Side-chain replacements in an antibody Fv directed at VorD

The target was the archaeal ketoisovalerate oxidoreductase subunit VorD: MFILSSAVSISMAKDKKLVQSTNCNGCGICVTVCPTNTKLSKAEDFDIEAAKLAIHVTNGNAVIDYEACIACGICSKNCPVGSLTMVQI

The starting Fv, numbered sequentially along each chain, was: VH: QVQLQQSGPRLVRPSQTLSLTCAISGDSSSNSELSWSWIRQSPSRGLEWLGRTNILFPHANKYAVSVESRITVNPDTSRNQFTLQLNSVTPEDTALYYCARRLTREDGGRYFDYWGQGTLVTVSS VL: QSALTQPASVSGSPGQSITISCTGTSSDIRNLKDLHWYQQHPDKAPKVLLYEVSKRASGVSSRFSGSKSGNTASLTISGLQAEDQADYHCQSSLKGKRYVFGGGTKLTVL

The two are predicted to dock like this:
Amino acid sequence: MFILSSAVSISMAKDKKLVQSTNCNGCGICVTVCPTNTKLSKAEDFDIEAAKLAIHVTNGNAVIDYEACIACGICSKNCPVGSLTMVQI
Amino acid sequence: QVQLQQSGPRLVRPSQTLSLTCAISGDSSSNSELSWSWIRQSPSRGLEWLGRTNILFPHANKYAVSVESRITVNPDTSRNQFTLQLNSVTPEDTALYYCARRLTREDGGRYFDYWGQGTLVTVSS
Amino acid sequence: QSALTQPASVSGSPGQSITISCTGTSSDIRNLKDLHWYQQHPDKAPKVLLYEVSKRASGVSSRFSGSKSGNTASLTISGLQAEDQADYHCQSSLKGKRYVFGGGTKLTVL
């Protein structure tokens, strides 16, 4: 079900995807270094408990919102335990 | 074992600034699932939440409307602690002060699960 | 704050059931979905009993139960025991992502 604008959106999709392994320690460094999260955190109405973060920690593991994640890899570079990697799609 | 250890003066003069510190052990202040609060208790007002910080985003702190013009909560991640500053105190600020932890995740409950030991602060001349 | 109203005191005899109410009195109260109950013994910090209205915290006896109806949440203690004598506080959220406690209820076990 693709219209011309949908096809254009798909063709501009990221060529890499952030994935998380099982060795996350829940430290939250990924949350603070994420540029999408940083932009959200500067909003006047920002609320950490309600914000739609591109990456956050739940039950000791990183959780990725793929609609908000820009696949920049900054969190992967900064993960101290190597839990986050960028993979080709 | 998570523990919250409070420190600070017990007597403050009116118009001065009340400053208290909460040291965190057995946990990391950089955990994004947590927020840290100051809560006080007095006979006349009961428990009164004053403010919170998520140490990762301190510029987004929230404070109770009743004190928001006078309060600052400052994280210190290098020492794994956070501080309350309440300016221009009056005798109405005399209370037992607690620091407390709150889990921010939906599935873990969002209540204050660890509390400091309490610091009785008297505001008097 | 006055946004959550509790009775100042409640009393009961050992073995009885008692109920402590917590009523949202301001339009600033959310829907009480995140209403929590704390027990506080003298000279101790509060300790959570129930969270999200009716869920018991780890290690809390099934004698403690919670419910809500409309703007009122209720904590019920069945089989009242001497050690239940304490202060009880409800806590919920206000608009603007702030928190509020009820005024507290002193439970006396006669």

All structures and binding effects were computed rather than measured, and may be mistaken.

The first variant combined H:H59Y and H:R102L (H: and L: mark the heavy and light chains; target residues have no prefix). The histidine had hydrogen-bonded to S41, and the arginine had formed a salt bridge with E49. Predicted binding was weaker, so the start remained the incumbent, the best design so far. No reliable pose emerged to explain the loss.

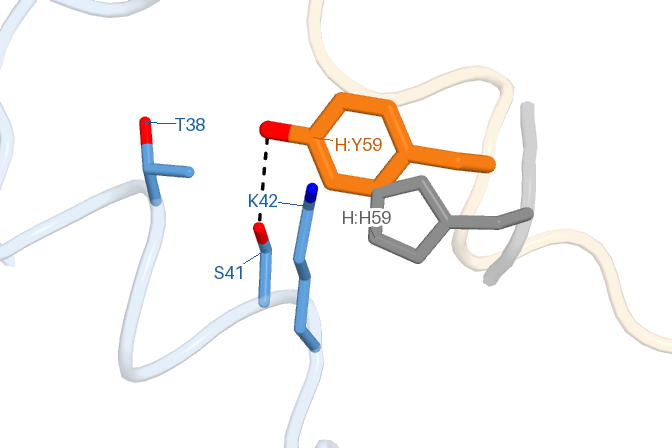
H:H59Y is shown near T38, S41 and K42, with the old side chain gray, the new one orange and target residues blue. In every panel, a dashed line is a polar contact in that particular model; only those that persist from model to model count as bonds in the text.

H:A60L and H:R102Y replaced an alanine lying against F46 and the same arginine. The calculation disfavored the pair. It could not place the binder with confidence, and either crowding or the lost charge might have been responsible.

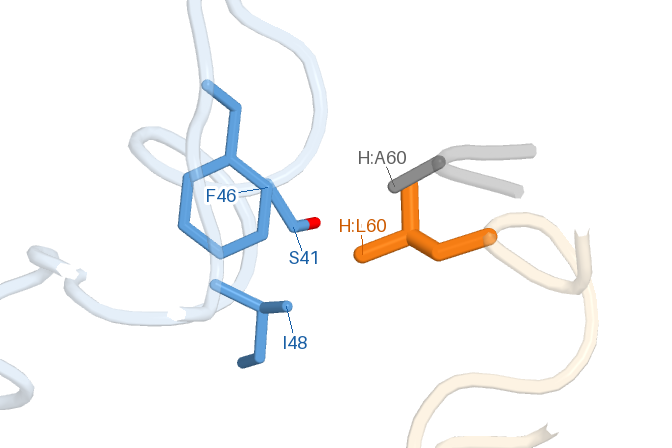
H:A60L is shown with S41, F46 and I48.

H:E33M replaced a CDR-H1 glutamate that rested on T58. Predicted binding was essentially unchanged, and the incumbent stayed. Methionine lay against H56 instead, perhaps trading one modest contact for another.

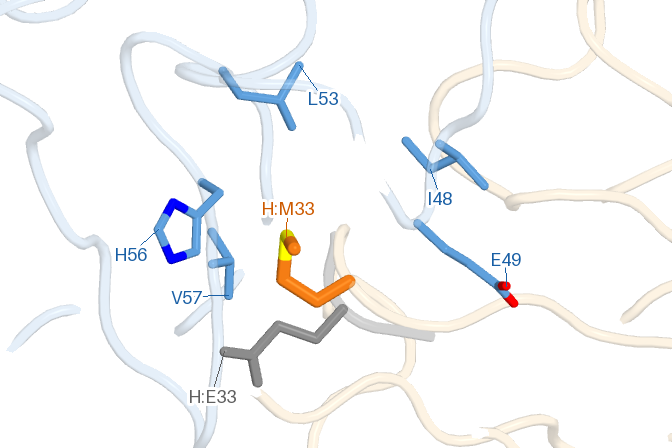
H:E33M is shown near L53, H56 and V57, with the old binder overlaid on the new pose.

H:D107W altered a CDR-H3 residue without lasting target contact. The calculation had no clear preference, and the replacement was not kept. Tryptophan also failed to engage the target, while elsewhere H:R105 gained hydrogen bonds to the I48 and A51 backbone and H:R52 lost its salt bridge to D47.

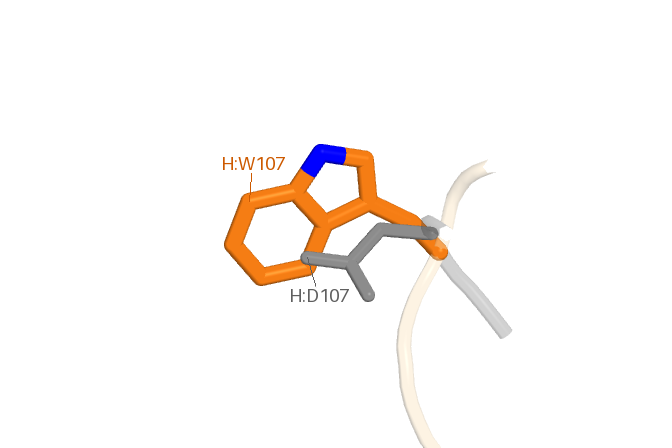
H:D107W is shown with the old binder overlaid on the new pose and no target residue nearby.

H:T104L and H:R110H changed a threonine packed against E49 and an arginine that grazed it. This variant was predicted to bind more tightly and became the incumbent. Leucine settled against I48, histidine made no steady contact, and H:S32, H:L56 and H:F57 gained contacts with G26, G28 and T32, respectively. Hydrophobic pairing with I48 was a plausible cause, although the replacements were not separated.

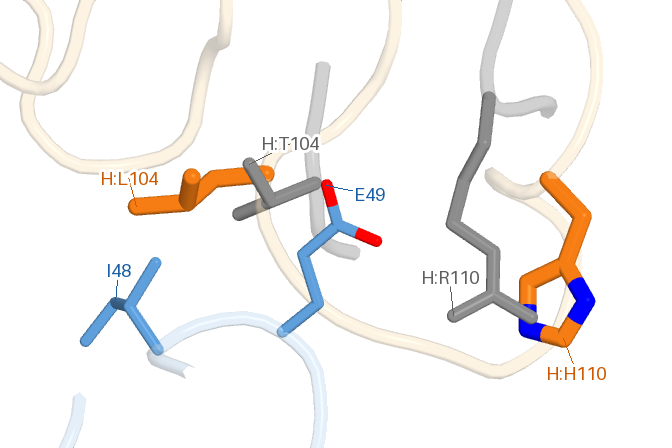
H:T104L and H:R110H are shown with I48 and E49.

In the next variant, H:S32M removed a hydrogen bond to the G26 backbone, and H:E106H changed a residue at the fringe of E49. Predicted binding weakened. Methionine touched G28 and histidine found no partner, while H:L56 and H:F57 lost their new contacts. The long methionine may have displaced its neighbors, though either replacement could have contributed.

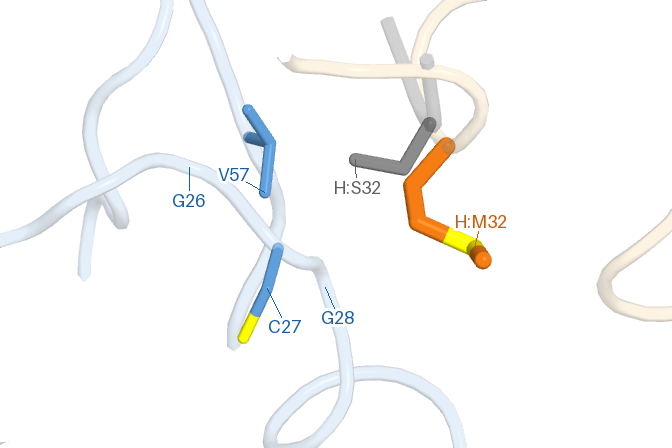
H:S32M is shown with G26, C27, G28 and V57.

H:L104N exchanged the leucine on I48 for a polar residue of similar size. The calculation strongly disfavored it and gave no dependable pose. This single replacement suggested that I48 needed a nonpolar partner here.

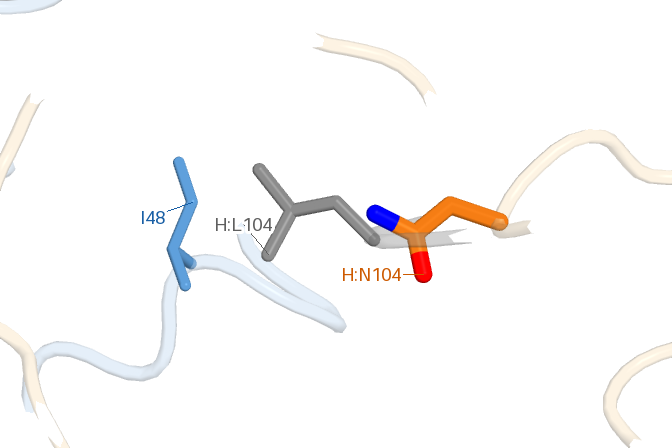
H:L104N is shown beside I48, overlaid on the earlier design's pose.

H:E33T was paired with H:L104T. The glutamate by now packed along V57, T58 and N59 and hydrogen-bonded to the N59 and G60 backbone, while the leucine covered I48. Predicted binding was much weaker. Without a trustworthy pose, the loss of both anchors could only be inferred.

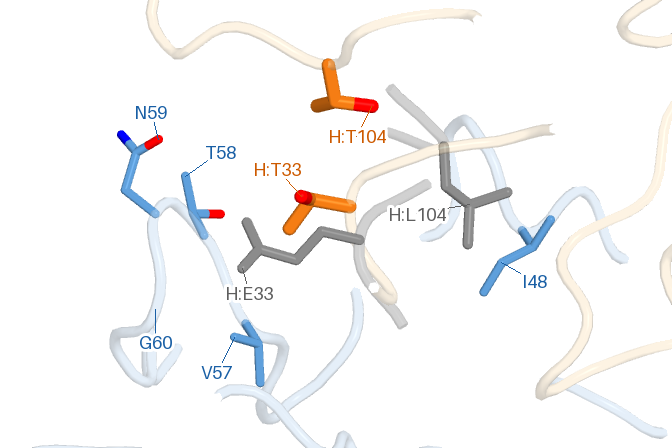
H:E33T and H:L104T are shown with I48 and V57 to G60, overlaid on the earlier design's pose.

H:E33S alone shortened that same glutamate along V57 to G60. The variant was predicted to bind more weakly. Serine bonded to the V57 backbone and touched T58, but the bonds to N59 and G60 disappeared, along with contacts elsewhere. Reach probably mattered; methionine had been tolerated when the glutamate had yet to form those bonds.

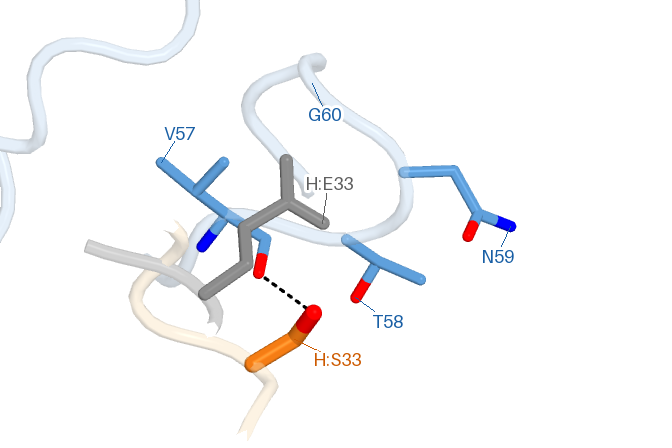
H:E33S is shown with V57, T58, N59 and G60.

H:S32V replaced the serine bonded to the G26 backbone. The calculation favored it, and it was carried forward. Valine nestled against C27, G28 and V57, although H:L56 left G28. Compact nonpolar packing apparently outweighed the hydrogen bond, at a site where methionine may have been too long.

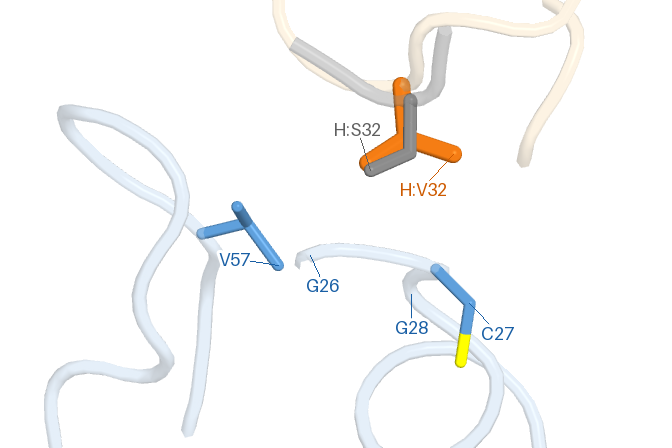
H:S32V is shown with G26, C27, G28 and V57.

H:E33D and H:H59G shortened the glutamate bonded to N59 and G60 and removed the histidine bonded to the S41 backbone. Predicted binding fell sharply. Aspartate kept its backbone bonds but lost T58, and glycine made no steady contact. Either loss, or added flexibility in CDR-H2, could have accounted for the decline.

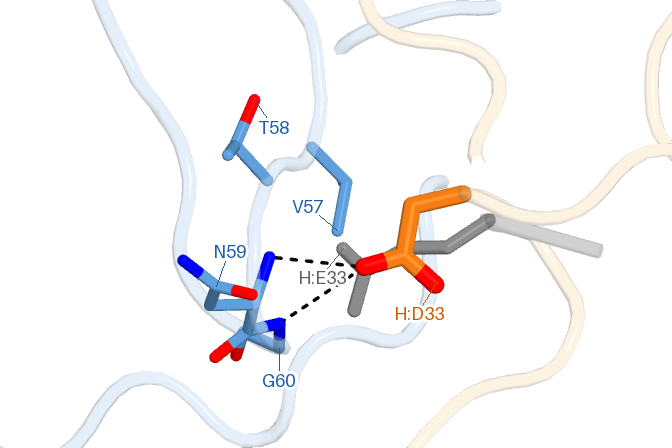
H:E33D is shown with V57, T58, N59 and G60.

H:S29V and the reversion H:H110R involved two residues without persistent target contacts. Predicted binding was stronger, and both entered the incumbent. Neither new side chain steadily touched the target, so the contacts did not explain the gain.

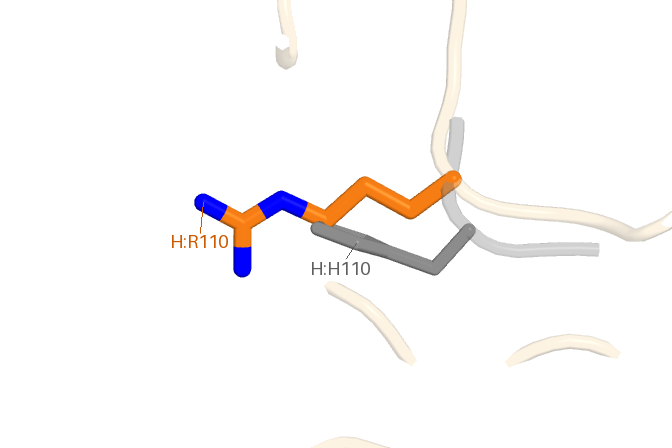
H:H110R is shown with no target residue close enough to draw.

H:E33I and H:N54M replaced the glutamate along V57 to G60 and an asparagine that brushed I48. This pair was predicted to bind far more weakly. Methionine packed against I48, but isoleucine scarcely reached V57, and L:D34 came near the like-charged E49. The inability of an isoleucine side chain to accept backbone hydrogen bonds was a likely contributor.

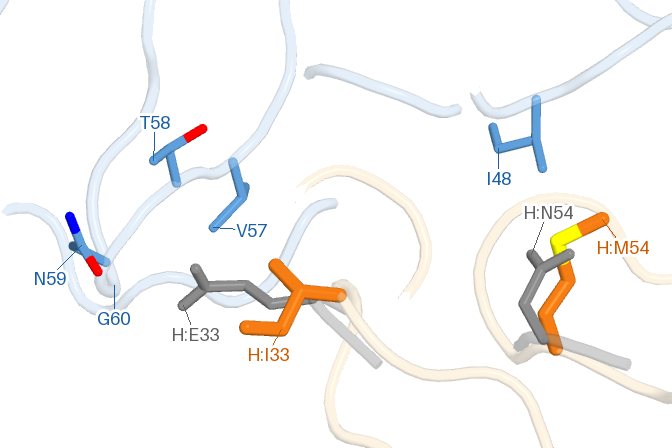
H:E33I and H:N54M are shown with I48 and V57 to G60.

H:L104F enlarged the leucine on I48, while H:R105G removed an arginine that bonded to the I48 and A51 backbone and lay against L53 and H56. The combination was disfavored by the calculation. Phenylalanine touched both I48 and E49, but glycine offered no contact, so the missing arginine seemed the likelier cause.

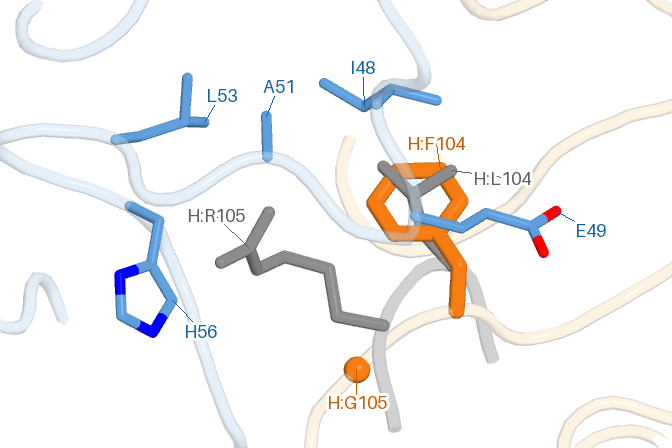
H:L104F and H:R105G are shown with I48, E49, A51, L53 and H56.

L:K97G removed a CDR-L3 lysine resting against D47. Tighter binding was predicted, making this variant the incumbent. Glycine hardly met D47, but H:K62 gained bonds to the E44 and F46 backbone and L:R30 reached A50, while H:H59 lost its bond to the S41 backbone. Removing bulk may have let the surrounding residues settle closer.

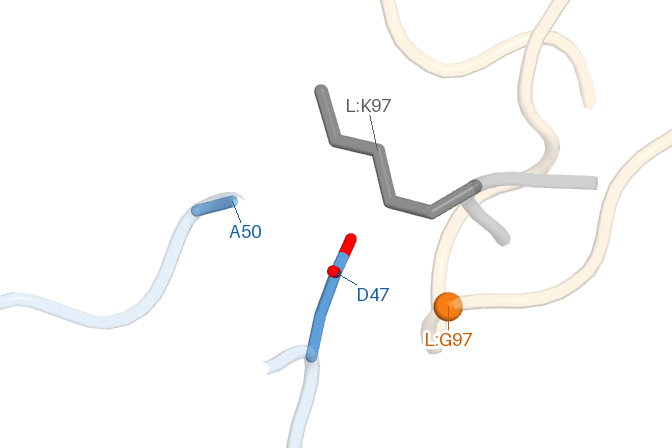
L:K97G is shown with D47 and A50.

H:R102L, now alone, replaced the arginine salt-bridged to E49. Predicted binding was weaker. Leucine only skimmed E49, and L:R30 also lost its bridge to that residue. H:R110 formed one instead, apparently without making up for the lost charge pairing.

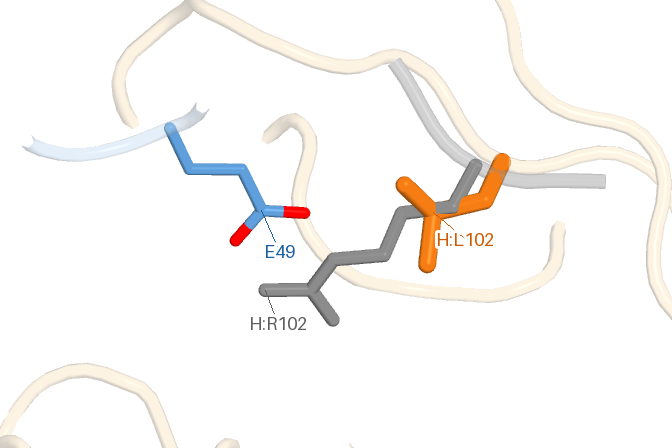
H:R102L is shown beside E49.

H:N54I and H:F57I changed the asparagine at the edge of I48 and a phenylalanine that spanned V31, S41, F46 and I48. The calculation disfavored this variant. H:I54 packed against I48, but H:I57 retained only S41 and F46, suggesting that the smaller side chain could not cover the ring's whole patch.

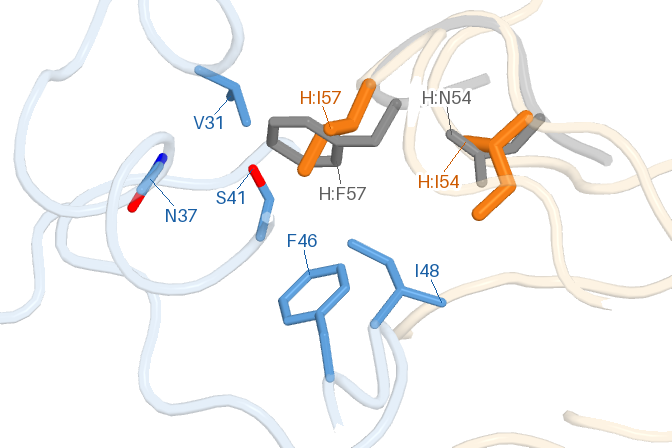
H:N54I and H:F57I are shown with V31, S41, F46 and I48.

H:R110Q replaced an arginine by then bonded to the E49 backbone, and L:G97R replaced the glycine beside D47. The variant was predicted to bind more weakly. Although L:R97 formed a salt bridge with D47, glutamine barely reached E49 and H:K62 lost both backbone bonds. A long side chain at L:97 may again have hindered close approach, but its effect was not isolated.

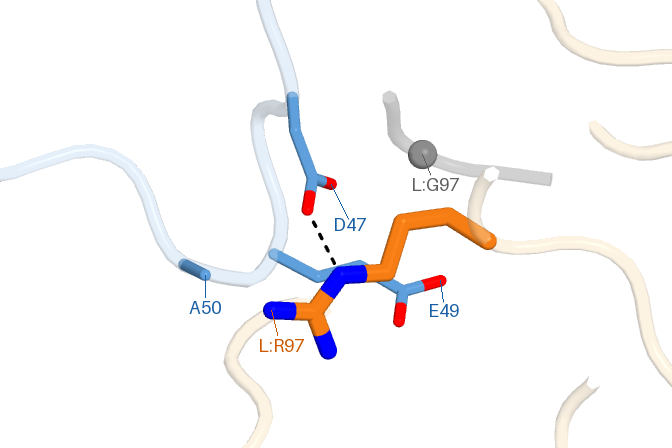
L:G97R is shown with D47, E49 and A50.

The best design overall carried H:S29V, H:S32V, H:T104L and L:K97G. It had a confidently modeled interface and was predicted to bind much more tightly than the start. Its sequence was: VH: QVQLQQSGPRLVRPSQTLSLTCAISGDSVSNVELSWSWIRQSPSRGLEWLGRTNILFPHANKYAVSVESRITVNPDTSRNQFTLQLNSVTPEDTALYYCARRLLREDGGRYFDYWGQGTLVTVSS VL: QSALTQPASVSGSPGQSITISCTGTSSDIRNLKDLHWYQQHPDKAPKVLLYEVSKRASGVSSRFSGSKSGNTASLTISGLQAEDQADYHCQSSLKGGRYVFGGGTKLTVL

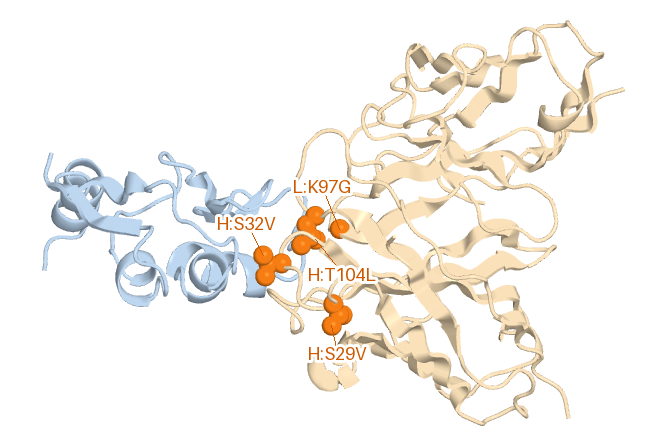
The final complex is shown with the target pale blue, the binder pale orange and side chains differing from the start as orange spheres.

Taken together, the predictions favored nonpolar side chains fitted to the target's hydrophobic patches: a compact valine at H:32 against C27, G28 and V57, leucine at H:104 against I48, and probably an aromatic ring at H:57 across V31, F46 and I48. Among polar contacts, they favored glutamate at H:33 for the N59 and G60 backbone and arginine at H:102 for the charge of E49. H:R105, H:H59 and H:R110 also appeared worth keeping, although they were changed only in pairs.

The calculation disfavored a polar residue at H:104, a shortened side chain at H:33 and loss of the positive charge at H:102. At L:97 it preferred glycine to a long basic residue despite the nearby D47, apparently because room for neighboring contacts was worth more than another charge pair.